# Shaping a nanobody against a bacterial EVE domain

The target is a bacterial protein containing an EVE domain. The site in question is made mostly of loops, with some strand and helix residues alongside, and the binder is a 119-residue nanobody.

Target sequence: MAKKYWLLKTEPATYSFTTLQKEKRTTWNGVRNFQARNFLKEFQVGDLALIYHSGKEKAVMGVAEIARAGYPEVDNTMPGEWIQVDLTPKRALAIPVTLAQLKAEKTLAKLLLLKQSRLSVMPVTHAEFKQILKIGG

Starting nanobody: QVQLQESGGGLVQAGGSLRLSCAASGSVSLITLIGWYRQAPGKEREFVAAITEEGEIAYRDSVKGRFTISRDNAKNTVYLQMNSLKPEDTAVYYCAAGIYLIKLKIDYWGQGTQVTVSS

This is the structural model for those sequences.
């Protein structure tokens, strides 16, 4: 089965990659965009996700692994089949890869991150994933 | 803090129309989802319609095709156009807004506006 690669956005003030590293496992919940929810439904255990810090940092910080595939959120007051996943940290990048660096890289021109600023869950091709890791070390 | 103020409720004949408004104030730029719930006497509160900050829309199946949610971002106001009203639509209608981020879920509710549909 081919492993899939993803990018997940979070506001670091509410949940950061450093917090994920400290906790070792987390439930990734709070997604309330239908396109993003539909991507979460495609996640499989063992898939890898880039963790991107939004806000002032605007950078890819590290890699997480999907530990549990999509399942319903428990305390959902707004209807919609809202989905959460479990993540474990895989590794931090040696150097965060900033949005400016991503925009400057011609091989990353098709990244949805660059085209849909409001989207918080998105697929990344294997080639794009590798390129981002190469930039961050 | 977010404050929500509903208006536009009232008494209408079956088959008629009403337009509800929900004016949001306070930390409105943080709202990720806003919409409408309703509660009839003796029943649980139920979802009616919602719109995300990106403009994606969901409706309860029983109102699809009759109700339309829309938003005026300049006025921070969400509207519910209710057409072809039925006695079963009689309820208090609540505006609800959510601030949803990873690991953060905060809900805000308005006081409600009564909609009564007579046969």
């Amino acid at each position: 089965m081919a492993k899939k690669y993803w990018l997940l956005k979070t506001e670091p003030a509410t949940y950061s990659f450093t917090t994920l590293q400290k906790e070792k496992r987390t439930t990734w919940n709070g997604v309330r965009n239908f396109q993003a929810r539909n991507f979460l439904k495609e996640f499989q255990v063992g898939d890898l996700a880039l963790i991107y810090h939004s806000g002032k940092e605007k950078a890819v910080m590290g890699v997480a692994e999907i530990a549990r595939a999509g399942y319903p959120e428990v305390d959902n007051t707004m209807p919609g089949e809202w989905i959460q996943v479990d993540l474990t940290p895989k590794r931090a990048l040696a150097i965060p890869v900033t949005l400016a660096q991503l925009k400057a890289e011609k091989t990353l021109a098709k990244l949805l991150l660059l085209k849909q600023s409001r989207l918080s869950v998105m697929p990344v091709t294997h080639a794009e994933f590798k390129q981002i890791l190469k930039i961050g070390g | 803090q977010v404050q929500l103020q509903e208006s536009g409720g009232g008494l209408v004949q079956a088959g008629g129309s009403l337009r509800l408004s929900c004016a949001a104030s306070g930390s409105v730029s943080l709202i990720t989802l806003i919409g409408w719930y309703r509660q009839a006497p003796g029943k649980e509160r139920e979802f009616v319609a919602a719109i995300t900050e990106e403009g994606e829309i969901a409706y309860r199946d029983s109102v699809k095709g009759r109700f339309t949610i829309s938003r005026d971002n300049a006025k921070n106001t969400v509207y519910l156009q209710m057409n072809s009203l039925k006695p079963e639509d009689t309820a208090v209608y609540y505006c609800a807004a959510g601030i949803y981020l990873i690991k953060l879920k905060i809900d805000y509710w308005g006081q409600g506006t009564q909609v009564t549909v007579s046969s």

All structures and binding effects here are computed, and none has been tested at the bench. Residues are numbered sequentially along each chain, without an antibody numbering scheme.

At the start, the nanobody's third binding loop, CDR3, lies against target residues including T14, Y15, W28 and R32. CDR2 reaches the target's N33 and F34, while CDR1 and the framework meet the target loop carrying T77, M78 and P79. Each round makes one substitution in the working design, meaning the best design so far.

## CDR2 and the base of CDR3

Round 1 tries E54D in CDR2, and the predicted effect on binding is strongly unfavorable. The original glutamate hydrogen-bonds to target N33 and rests against target R118. Aspartate keeps the charge on a side chain one carbon shorter, but this variant yields no reliable bound structure, so its contacts cannot explain the result. E54 stays.

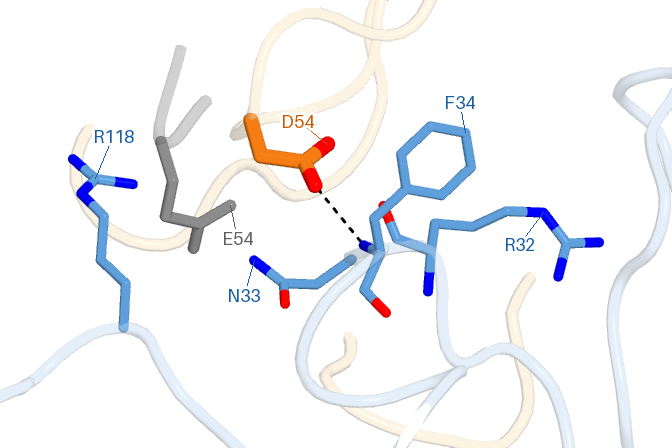
E54D beside target R32, N33, F34 and R118, with the old side chain in gray, the new one in orange and target residues in blue. These views use one predicted model apiece and draw its polar contacts as dashes; a bond that most other predictions lack is treated as absent in the text.

In round 2, the binder bearing G98F is predicted to outperform the working design by a wide margin. Glycine at the base of CDR3 makes no lasting target contact, whereas phenylalanine lays its ring against target T77. Nearby, binder T32 and L33 pick up target R32, and binder A50 reaches target M78. Binder Y37 and Y100 let go of that methionine, and binder I102 leaves target T10.

The ring plausibly fills empty space and helps its neighbors settle against the target. G98F is carried forward.

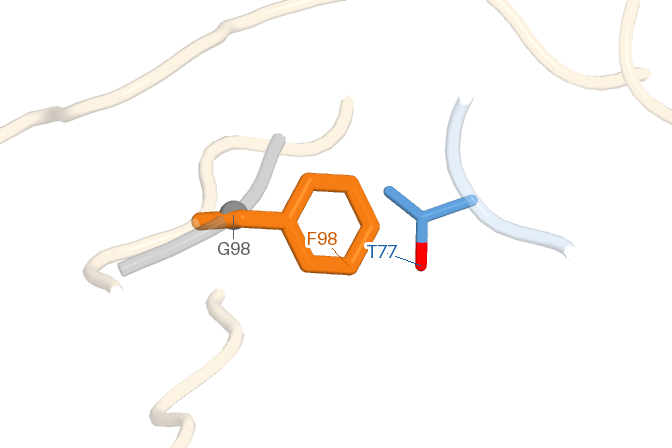
G98F in CDR3, shown with target T77.

A quick look at round 3's T52N suggests that it hurts modeled binding. Threonine sits against target M78; asparagine gives that up for a hydrogen bond to the backbone of target R32, and binder E56 loses touch with target N33. The new bond probably does not repay the lost packing on methionine's greasy side chain. T52 stays.

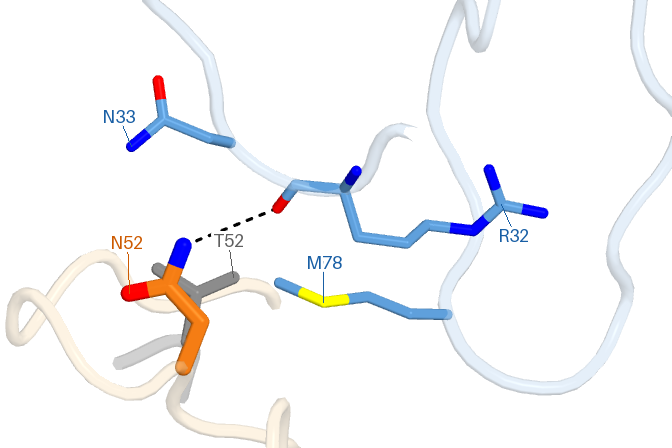
T52N in CDR2, shown with target R32, N33 and M78.

## CDR1 and the middle of CDR3

The S29F variant in round 4 is computed to engage the target about as strongly as the working design does. This CDR1 position hydrogen-bonds to target R118 through its backbone both before and after the change. The ring adds no contact, which may be why it makes little difference. Serine is retained.

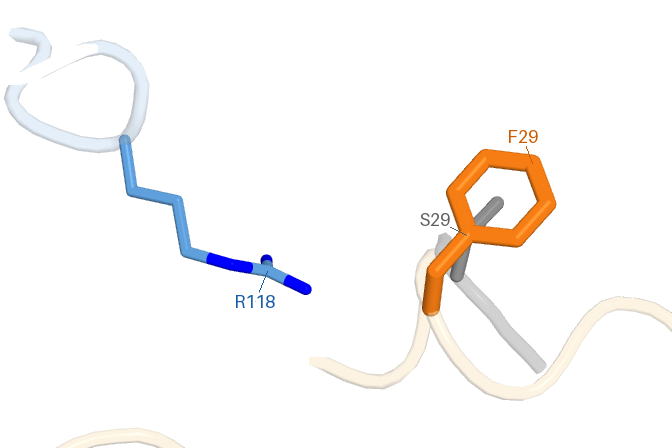
S29F in CDR1, shown with target R118.

As a result of Y100L in round 5, a great deal of predicted affinity is lost. Tyrosine lies against target G30, R32 and D75 and hydrogen-bonds to target D75 and T77. Leucine keeps only the R32 contact. Among other changes, binder K103 loses its salt bridge to target E23, and binder K105 its hydrogen bond to target T77.

In this pose, a short branched side chain seems unable to span the target loops that the ring connects. Y100 stays.

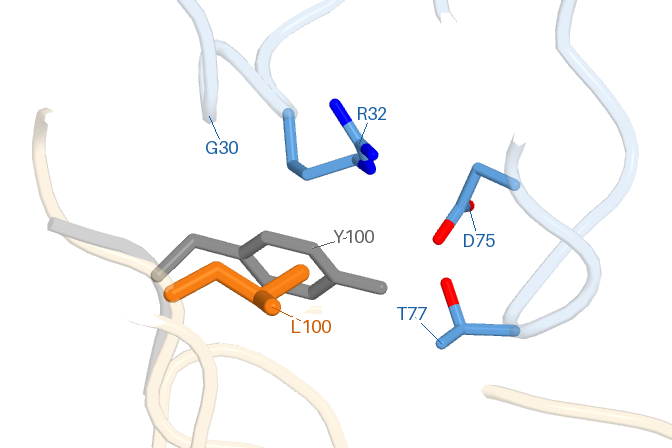
Y100L in CDR3, shown with target G30, R32, D75 and T77.

Round 6 tries S29Q, which is expected to be about as good a binder as the working design. The backbone hydrogen bond to target R118 fades to a glancing contact at no evident cost. With serine, phenylalanine and glutamine all faring alike, position 29 appears to contribute little, and it remains serine.

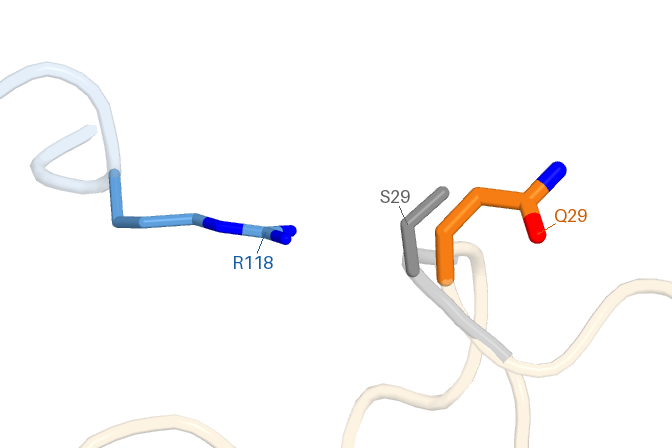
S29Q in CDR1, shown with target R118.

For I102Y in round 7, the computed effect on binding is severely unfavorable. Isoleucine nestles against the aromatic target residues Y15 and W28, while tyrosine leaves them and only grazes target T10 and N29. Binder Y100 gains a hydrogen bond to target R32 but stops packing against target D75, and binder E56 loses contacts with target N33 and F34.

The likely reading is that this patch fits a compact hydrophobic side chain and cannot seat a long ring with a polar tip. I102 stays.

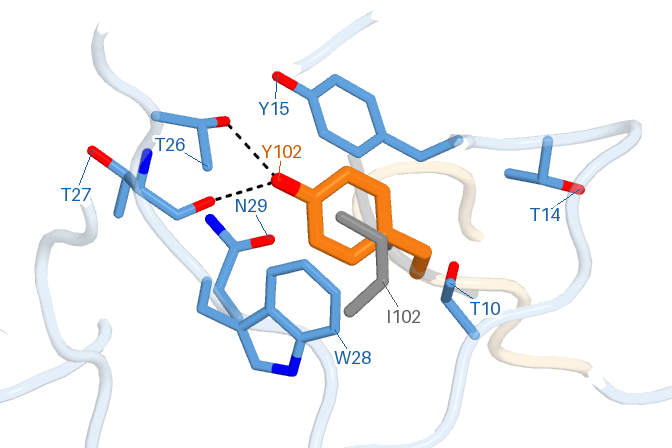
I102Y in CDR3, with target residues including T10, Y15, W28 and N29.

In round 8, the binder carrying L33M underperforms the working design in the prediction. Leucine touches target R32 and M78, whereas methionine touches target T77 and M78. CDR3 gains contacts with target T10, T14 and T27, but the salt bridge from binder K103 to target E23 goes, as does binder E56's contact with target N33.

Branched leucine may be better at bridging the two target loops than flexible methionine, which reaches only one. L33 stays.

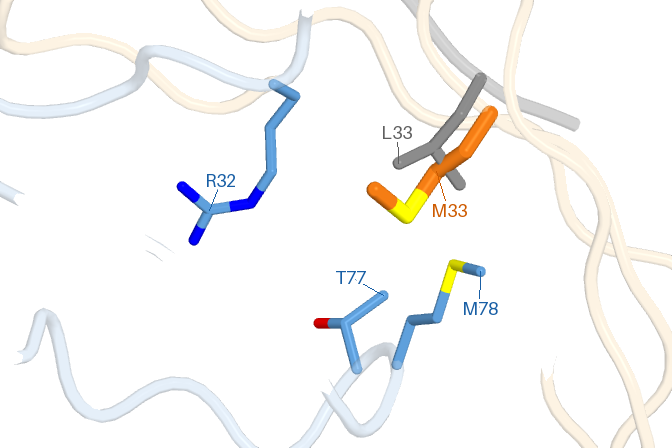
L33M in CDR1, shown with target R32, T77 and M78.

## Along the CDR3 loop

At a glance, round 9's L101M seems neutral for predicted binding. Leucine and methionine both lean on target T14, so this contact apparently accepts either shape of medium-sized hydrophobic side chain. The working design keeps L101.

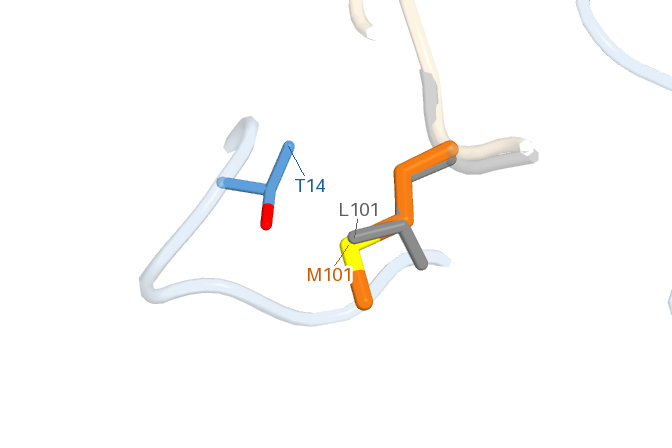
L101M in CDR3, shown with target T14.

Round 10's I106E variant is modeled as holding the target about as firmly as the working design does. Neither side chain makes steady contact with the target, which probably explains why the new charge is tolerated. I106 is retained.

Contacts elsewhere still move: CDR3 gains some with target T10, T14 and T27, while binder E56 and Y100 lose the same ones as in round 7. This hints that the damage in that round came mainly from position 102 itself.

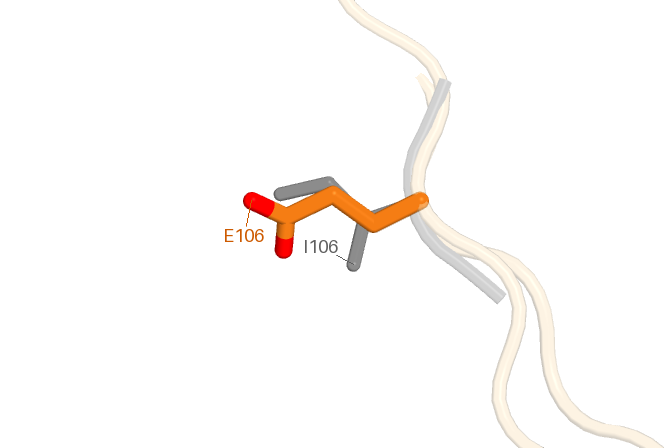
I106E in CDR3, with no target residue near enough to be drawn.

With Y100D in round 11, predicted affinity is neither appreciably gained nor lost. Aspartate gives up tyrosine's contacts with target G30, D75 and T77. It lies against target V31 and R32 and hydrogen-bonds to the R32 backbone and to target S120. The whole binder shifts, moving its L33 from target R32 and M78 onto target F34 and W82.

Since leucine fared so poorly here, this is unlikely to mean that any side chain will do. Aspartate seems to compensate through a different pose with its own polar partners. Y100 stays.

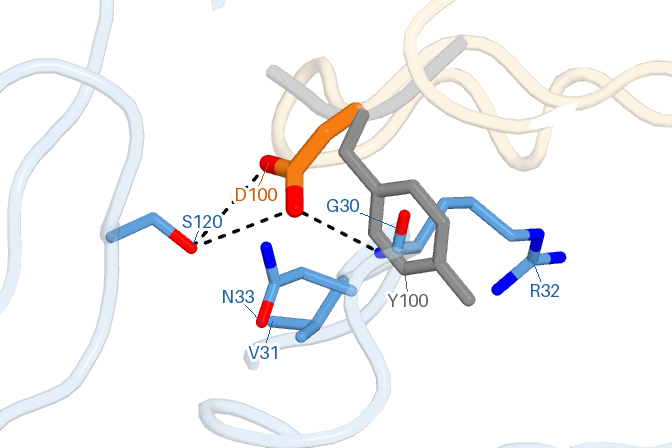
Y100D with target G30, V31, R32, N33 and S120, the old binder overlaid on the new pose.

## Around the target's R32, N33 and F34

Round 12 applies E54D to the current working design, and the variant is predicted to be the better binder of the two. Here glutamate only brushes target N33 and R118. Aspartate fits against target N33 and F34, hydrogen-bonding to N33 and the F34 backbone. Its shorter reach appears to place the carboxylate well enough to outweigh losses elsewhere: binder E56 gives up its N33 contact and F34 backbone bond, and binder Y100 its bond to target T77.

E54D is carried forward. The only sequence difference from round 1 is G98F, so the value of this aspartate depends on a residue in another loop.

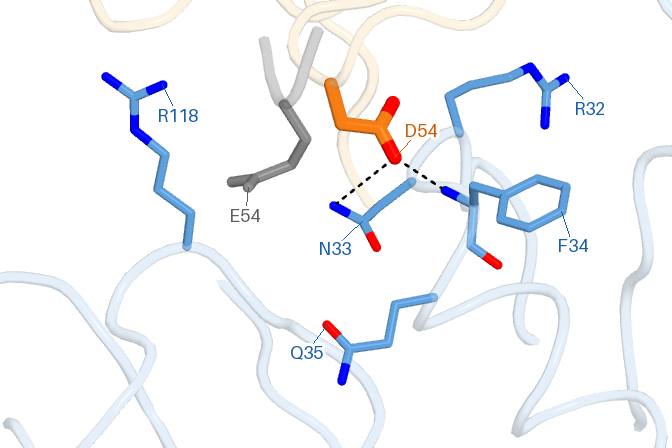
E54D in CDR2, shown with target R32, N33, F34, Q35 and R118.

Round 13 repeats L33M on the updated design, and its predicted effect is unfavorable. Methionine again trades target R32 for T77 while keeping M78. Binder K103 gains a bond to the backbone of target T27, but binder L101 leaves target T14 and binder K105 loses its salt bridge to target D75. Seeing the same trade in both backgrounds supports the idea that leucine's bridging role matters. L33 stays.

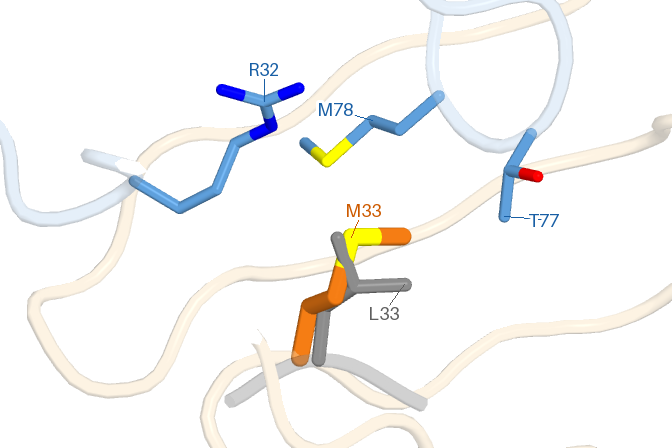
L33M in CDR1, alongside target R32, T77 and M78.

## The target loop from D75 to W82

In round 14, the binder bearing Y100F is expected to perform much like the working design. Removing the hydroxyl removes the hydrogen bond to target D75, yet the ring still covers target G30, R32 and D75 and now meets T77. Packing along the target's T77 to P79 stretch reshuffles, and binder D54 loses its hydrogen bond to target N33.

In this pose, the ring seems to matter more than the hydroxyl. Tyrosine is retained.

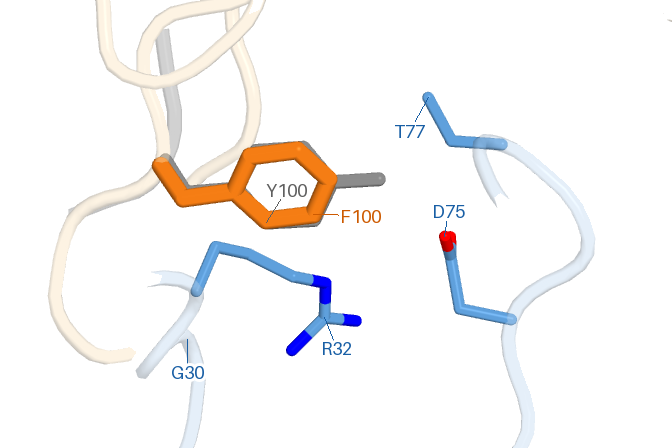
Y100F in CDR3, shown with target G30, R32, D75 and T77.

A quick read of A50K in round 15 is that it badly hurts predicted binding. Lysine keeps alanine's contact with target M78 and adds a hydrogen bond to the backbone of target P79. Other contacts appear at target F34, Q35 and W82, but binder T52 and A58 both come away from M78, and binder D54 loses its bond to target N33.

A long, charged side chain probably disrupts the snug fit around the methionine, at a cost the new contacts cannot cover. A50 stays.

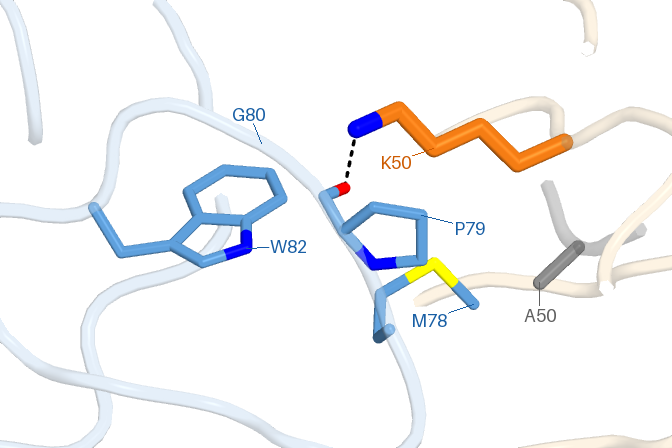
A50K in CDR2, shown with target M78, P79, G80 and W82.

## The interface as a whole

The best design overall carries G98F and E54D. It is predicted to bind far better than the starting nanobody, and its interface is modeled with confidence.

Final nanobody: QVQLQESGGGLVQAGGSLRLSCAASGSVSLITLIGWYRQAPGKEREFVAAITEDGEIAYRDSVKGRFTISRDNAKNTVYLQMNSLKPEDTAVYYCAAFIYLIKLKIDYWGQGTQVTVSS

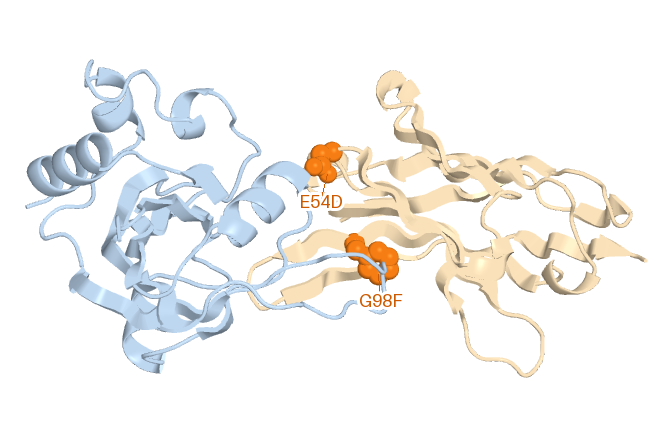
The final complex, with the target in pale blue, the binder in pale orange and the side chains changed by G98F and E54D as orange spheres.

The predictions favor close packing around the target's T77 and M78. On the binder, that means phenylalanine at 98, leucine at 33 to reach both target M78 and R32, and small side chains at 50 and 52. With F98 in place, they also favor aspartate at 54 to hydrogen-bond with target N33 and the F34 backbone.

In CDR3, they favor compact, hydrophobic isoleucine at 102 against target Y15 and W28. Position 100 does well with a tyrosine or phenylalanine ring spanning target G30, R32 and D75, and aspartate matches it only with a shift in pose. Binder E53, K103 and K105 add polar contacts with target R118, T26 and D75 respectively, though no round tests them directly. Binder positions 29, 101 and 106 tolerate the substitutions tried without benefiting.

The changes the predictions advise against are lysine at 50, asparagine at 52, methionine at 33, leucine at 100, tyrosine at 102, and aspartate at 54 while 98 is still glycine. Around target M78 in particular, they favor preserving snug packing over trading it for a new hydrogen bond.